Client: What is the target, and where does the binder sit?

Consultant: It is a bacterial single-stranded DNA-binding protein. The site spans several strands, their adjoining loops and a short helical stretch.

Client: The target sequence is: MNNCINLTGRLVEDPEIKKISERARVCNFTLASQRDRKGEDGKYTADFIECVLLNTFADKFVTYARKGDLIQVIGRLETTISKKSEYSRKYYKVHCDKWYLLNSASGSEPQLTEEEAEK

The starting nanobody, numbered sequentially like the target, is: QVQLQESGGGLVQPGGSLRLSCAASGDISRFDTMGWYRQSPGKQRELVATIFSDGVSGHVYSVKGRFTISRENAKNAWYLQMNSLKPEDTGVYYCHAVDKYRRRSWGQGTQVTVSS

Folding the sequences together gives this model.
Amino acid sequence: MNNCINLTGRLVEDPEIKKISERARVCNFTLASQRDRKGEDGKYTADFIECVLLNTFADKFVTYARKGDLIQVIGRLETTISKKSEYSRKYYKVHCDKWYLLNSASGSEPQLTEEEAEK
Amino acid sequence: QVQLQESGGGLVQPGGSLRLSCAASGDISRFDTMGWYRQSPGKQRELVATIFSDGVSGHVYSVKGRFTISRENAKNAWYLQMNSLKPEDTGVYYCHAVDKYRRRSWGQGTQVTVSS
Repeated sequence: MNNCINLTGRLVEDPEIKKISERARVCNFTLASQRDRKGEDGKYTADFIECVLLNTFADKFVTYARKGDLIQVIGRLETTISKKSEYSRKYYKVHCDKWYLLNSASGSEPQLTEEEAEK
Repeated sequence: QVQLQESGGGLVQPGGSLRLSCAASGDISRFDTMGWYRQSPGKQRELVATIFSDGVSGHVYSVKGRFTISRENAKNAWYLQMNSLKPEDTGVYYCHAVDKYRRRSWGQGTQVTVSS
């Protein structure tokens, strides 16, 4: 069955890896995907799209990607049921097969000096 | 160095509104991202909203339609307009920014309490 999400957006916060078992790791992250049309105030907004990477893909992602980076993902749109309270909630996430760092605003630039980083 | 200071927090009834301000000591045009985080008692700090250097903004699902982030470069400030406040919005709100060199700045936090 066709279920393919190709999404480009900006990472809204630094990614973090979380262990879910001895060998299983997950990175849940959010991409700000800009809408093509301006809103009623004449400004562009972004949709915050939740994504997930597993295991070695997650490991590599958290090593290279930082808040503000332009990221492309390819994956599937899947449902997840959360039962955090007395009721369950349905969530939709992009389960990513691939990710690409398209533009790191500072990632390919000269490294910051210690003094510049502390400012 | 750029310092960040929040203001506008306080106690409000459910359904009420507050406007948070983040004042920067320097030129905010140097930031790639500006945003707001919040921390509820016993929970981790979480992102609320982000505005990028090009003016594109977004909000997490739980506040979408109720909160609006904005900025004024001329005043070196950005804002969080919070409408239709709920008790679950209670927490300490922090402004946050990342510059072109990936340097991070945090404010000290301002308390928002929504209770009847």

How are variants judged?

Consultant: Each is compared with the incumbent, the best design so far. All structures and binding effects are computed by a model, not measured.

Client: Take T to K at position 50, in CDR2. The threonine only grazes target V12 and F48.

Consultant: Predicted affinity falls sharply, and the model finds no reliable pose. A charge is probably unwelcome beside those hydrophobic side chains.

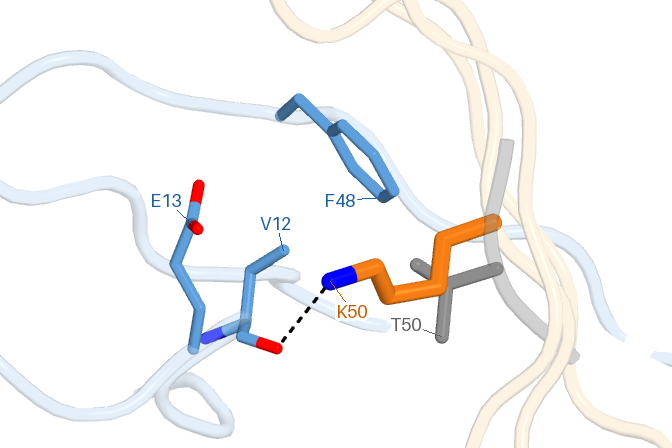
T to K at position 50 near target V12, E13 and F48, with the old side chain gray, the new orange and the target blue. Only one of the repeated predictions is pictured each time, with dashes for its possible hydrogen bonds; the text follows the consensus of the predictions, so the two can differ.

Client: What about H to W at position 59? This CDR2 histidine just brushes target F48.

Consultant: The variant is less likely to bind, by the model, and its placement is uncertain. The larger ring may not fit, though the contacts don't establish that.

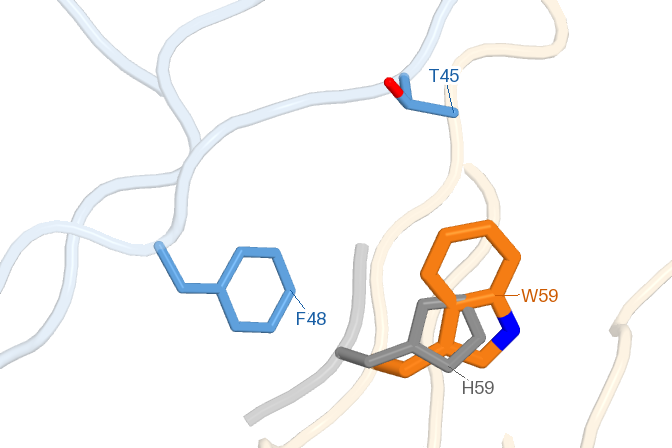
H to W at position 59, with target T45 and F48.

Client: And V to H at position 56, where the CDR2 valine rests against target Q34, Y44 and T45?

Consultant: It is far inferior by the score, with no dependable pose. That niche may suit a compact, nonpolar side chain better than a polar ring.

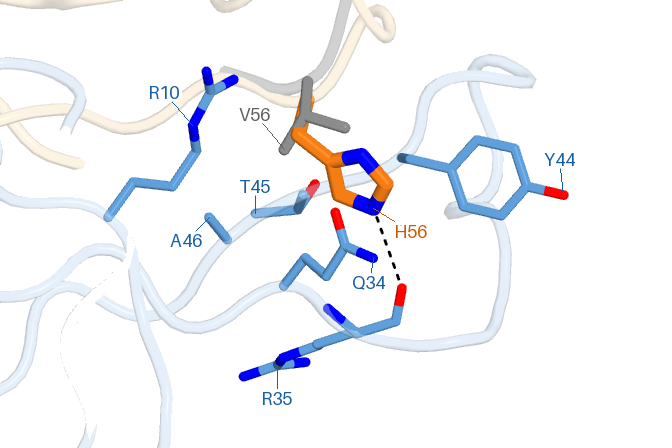
V to H at position 56, with target Q34, Y44 and T45.

Client: Binder D54, also in CDR2, forms a salt bridge with target R10. What does D to G at position 54 do?

Consultant: It is predicted to destabilize the complex, and no clear pose emerges. Glycine has no side chain to pair with the arginine, which is the likely cost.

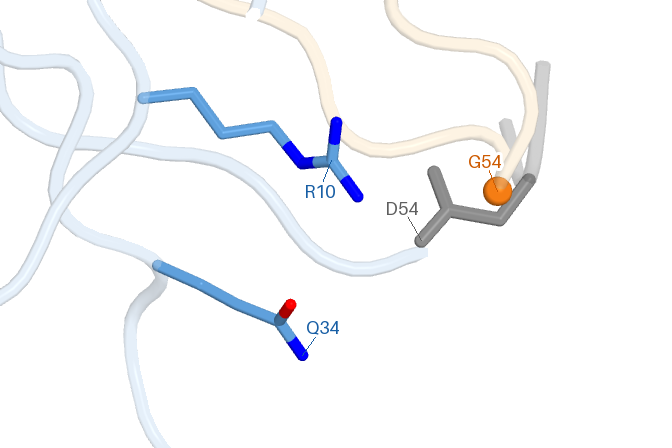
D to G at position 54, with target R10 and Q34.

Client: In CDR3, try H to E at position 96. The histidine lies against target K67 and hydrogen-bonds to it.

Consultant: Predicted affinity rises, making this the incumbent. The glutamate forms a salt bridge with K67, and the complementary charge probably explains the gain. Elsewhere, binder S57 adds a backbone hydrogen bond with target Y44, and binder R104 no longer sits close to the like-charged target R66.

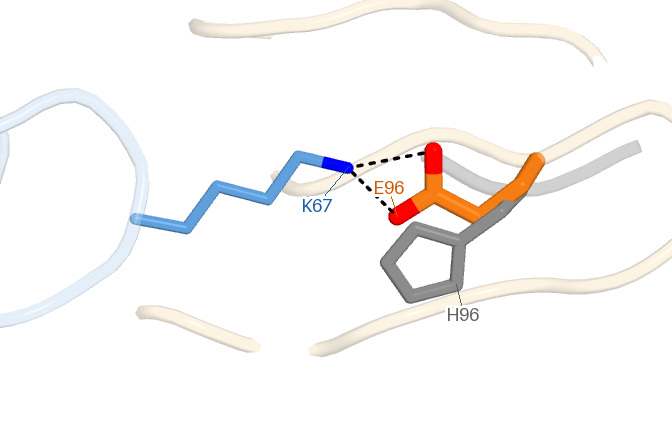
H to E at position 96, with target K67.

Client: How about D to W at position 32, in CDR1? The aspartate hardly reaches target A105.

Consultant: The score is essentially level, so the incumbent stays. The tryptophan lies against target G68 and hydrogen-bonds to its backbone, but new contacts alone don't guarantee a predicted gain.

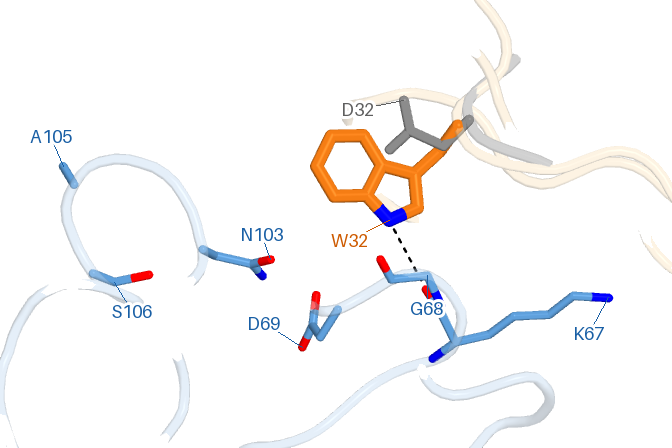
D to W at position 32, with target K67, G68 and A105.

Client: Suppose we combine D to K at position 32 with D to N at position 54. Those aspartates skim target A105 and pair with target R10, respectively.

Consultant: The pair is inferior by the score. Binder K32 contacts target G68 and forms a salt bridge with target D69, while binder N54 loses the R10 pairing and only grazes target Q34. That loss may outweigh the new bridge, but neither substitution is tested alone.

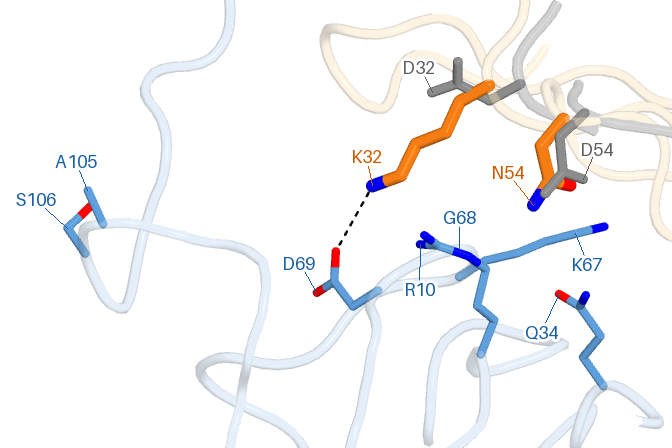
D to K at position 32 and D to N at position 54, with target R10, Q34, G68 and D69.

Client: Consider F to L at position 52 with R to L at position 102. The CDR2 phenylalanine lies against target R10 and A32. The CDR3 arginine bridges to target D69 and leans on the like-charged target R66.

Consultant: This variant is much less likely to bind, by the model, which cannot place it reliably. It gives up both an aromatic face and a polar partner for D69, and either could be responsible.

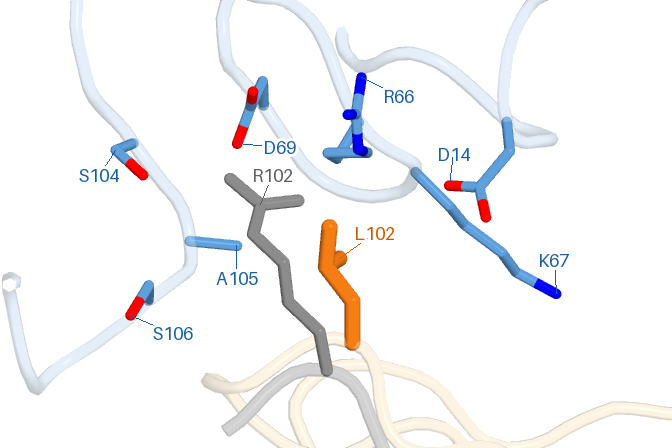
R to L at position 102, laid onto the earlier design's pose, with target R66, D69 and A105.

Client: What if only that phenylalanine over target R10 and A32 changes, F to E at position 52?

Consultant: Predicted affinity drops steeply, with no trustworthy pose. Although glutamate could in principle pair with R10, the spot seems to need a broad nonpolar surface.

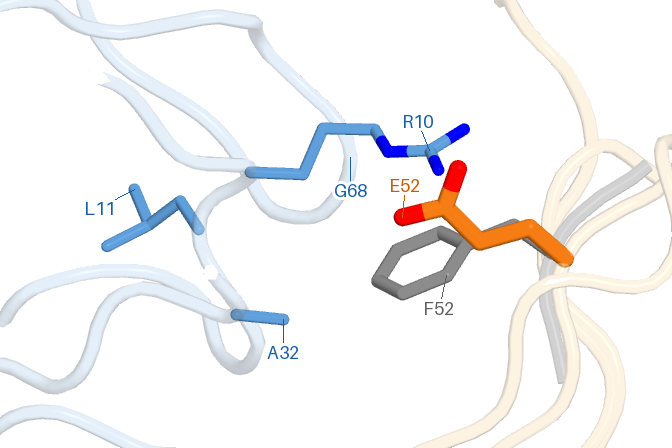
F to E at position 52, laid onto the earlier design's pose, with target R10, A32 and G68.

Client: And R to F at position 102, replacing the arginine that touches target R66 and pairs with target D69?

Consultant: That is predicted to destabilize the complex severely. The ring contacts target R66, A105 and S106, but the salt bridge goes, as does the backbone bond between binder S57 and target Y44. Leaving D69 without a polar partner probably hurts.

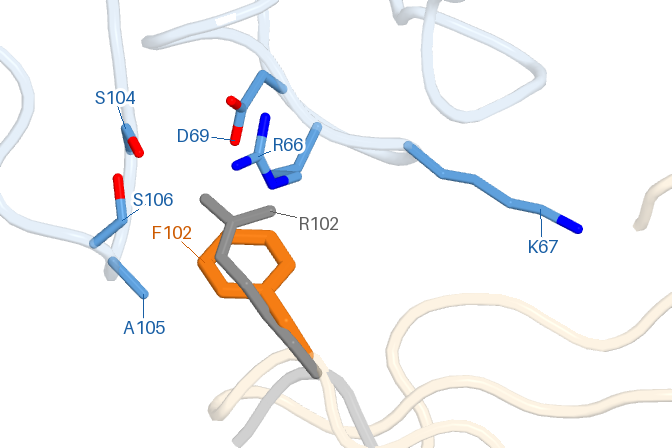
R to F at position 102, with target R66, D69, A105 and S106.

Client: Try T to M at position 50. In the incumbent, the threonine makes only faint contact with target F48.

Consultant: It is superior by the score, so the incumbent now carries M50 alongside E96. Methionine settles against target V12 and F48. It is long and flexible like lysine but uncharged, which suggests this patch rewards hydrophobic reach.

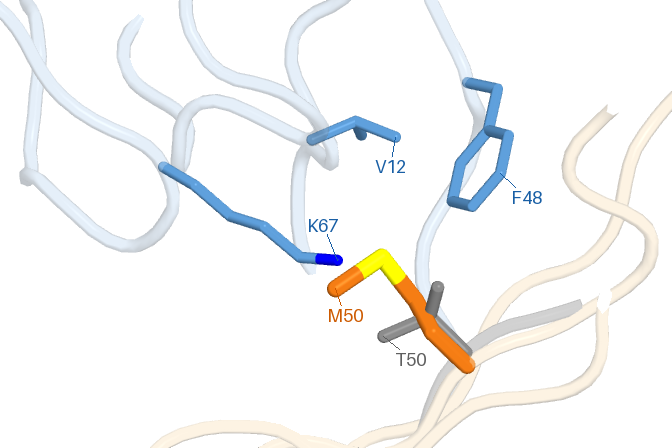
T to M at position 50, with target V12 and F48.

Client: What of Y to N at position 101? This CDR3 tyrosine brushes target G107 and E116.

Consultant: Predicted affinity hardly moves, and the tyrosine stays. The asparagine makes no lasting contact with the target, so the position appears peripheral.

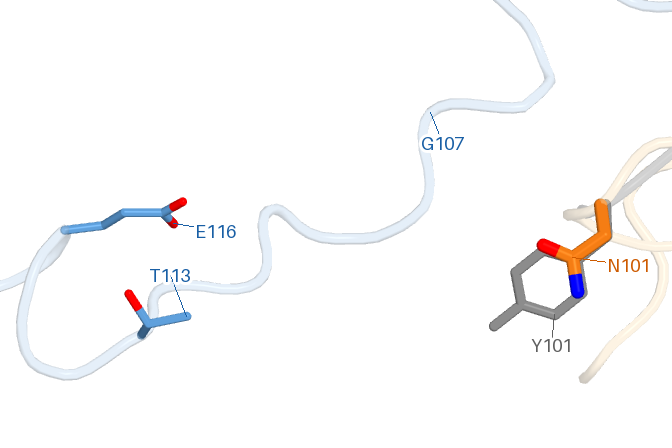
Y to N at position 101, with target G107 and E116.

Client: How does D to T at position 54 fare, given the aspartate's salt bridge to target R10?

Consultant: By the model, binding becomes less likely. Threonine only skims R10, and its neutral hydroxyl is apparently a poor stand-in for a carboxylate.

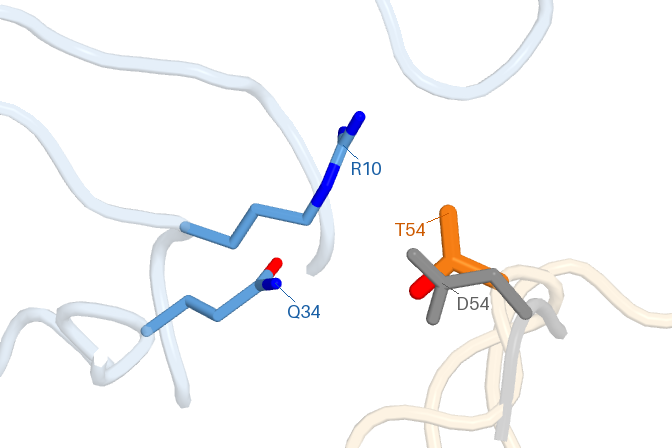
D to T at position 54, with target R10 and Q34.

Client: With binder M50 in place, what about R to F at position 102? The arginine still meets target R66 and D69.

Consultant: It is inferior by the score again, though by less. The ring keeps contact with R66, and binder Y37 now touches target E13, but phenylalanine still offers D69 no polar group.

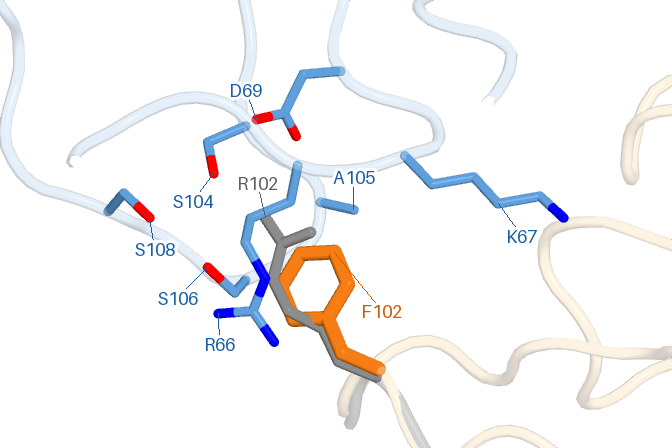
R to F at position 102, with target R66, D69 and A105.

Client: And D to I at position 54, replacing the aspartate paired with target R10?

Consultant: Predicted affinity falls. Isoleucine lies against R10, while binder F52 and V56 pick up target G68 and A46, respectively. Nonpolar contact does not seem to make up for the charge pair.

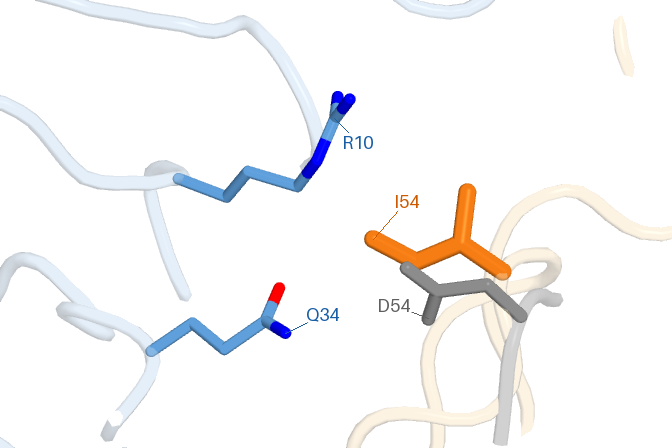
D to I at position 54, with target R10 and Q34.

Client: Take D to W at position 32 with R to Y at position 102. The aspartate grazes target A105 and S106, and the arginine contacts target R66 and bridges to target D69.

Consultant: Together they are predicted to stabilize the complex, and both are kept. Binder W32 hydrogen-bonds to the backbone of target K67 and covers target G68, S104 and A105. Binder Y102 lies against target R66, D69 and A105, hydrogen-bonding to D69 and the A105 backbone. Binder F52 also reaches G68.

Tyrosine's hydroxyl plausibly supplies what phenylalanine lacks. Still, tryptophan alone is neutral on an earlier incumbent and tyrosine is never tested alone, so the credit belongs to the pair.

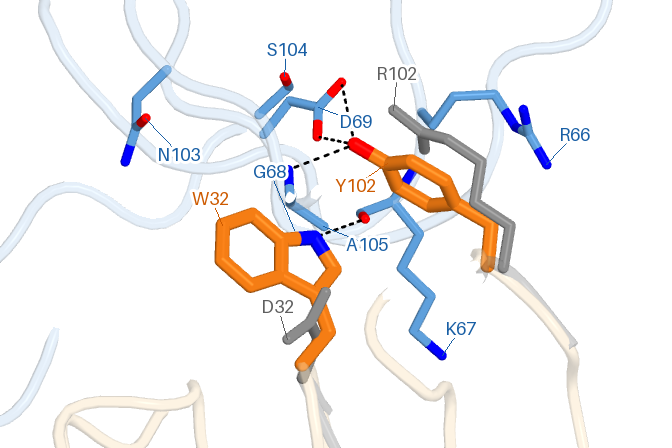
D to W at position 32 and R to Y at position 102, with target R66, K67, G68, D69 and A105.

Client: Which design is best overall?

Consultant: That one, carrying W32, M50, E96 and Y102. It is far superior to the start by the score, and the model is confident of its interface.

Its sequence is: QVQLQESGGGLVQPGGSLRLSCAASGDISRFWTMGWYRQSPGKQRELVAMIFSDGVSGHVYSVKGRFTISRENAKNAWYLQMNSLKPEDTGVYYCEAVDKYYRRSWGQGTQVTVSS

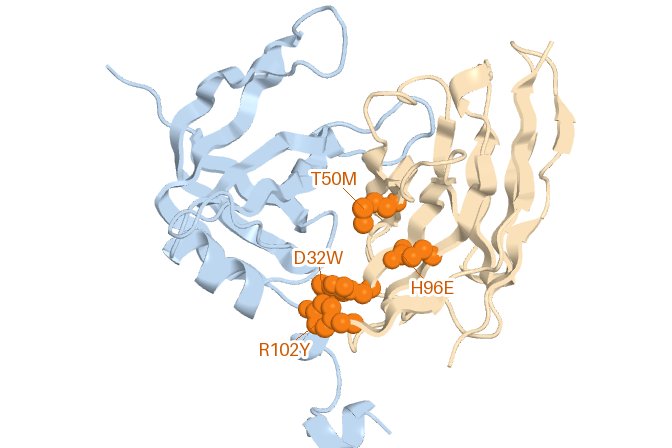
The whole final complex, with the target pale blue, the binder pale orange and side chains that differ from the start as orange spheres.

Client: So what does this target want from a binder?

Consultant: The predictions favor acidic side chains facing two of its basic residues: binder D54 for target R10, and binder E96 for target K67. Between them they favor nonpolar contact, with methionine at 50 against target V12 and F48, and phenylalanine at 52 over target R10 and A32. A compact valine at 56 suits the niche by target Y44, next to binder S57's backbone hydrogen bonds.

At binder position 102, they favor a side chain that can bond to target D69, either arginine or, with tryptophan at 32, tyrosine. Position 101 appears tolerant.

They argue against lysine at 50, glutamate at 52, histidine at 56, tryptophan at 59, losing the negative charge at 54, and a purely hydrophobic residue at 102.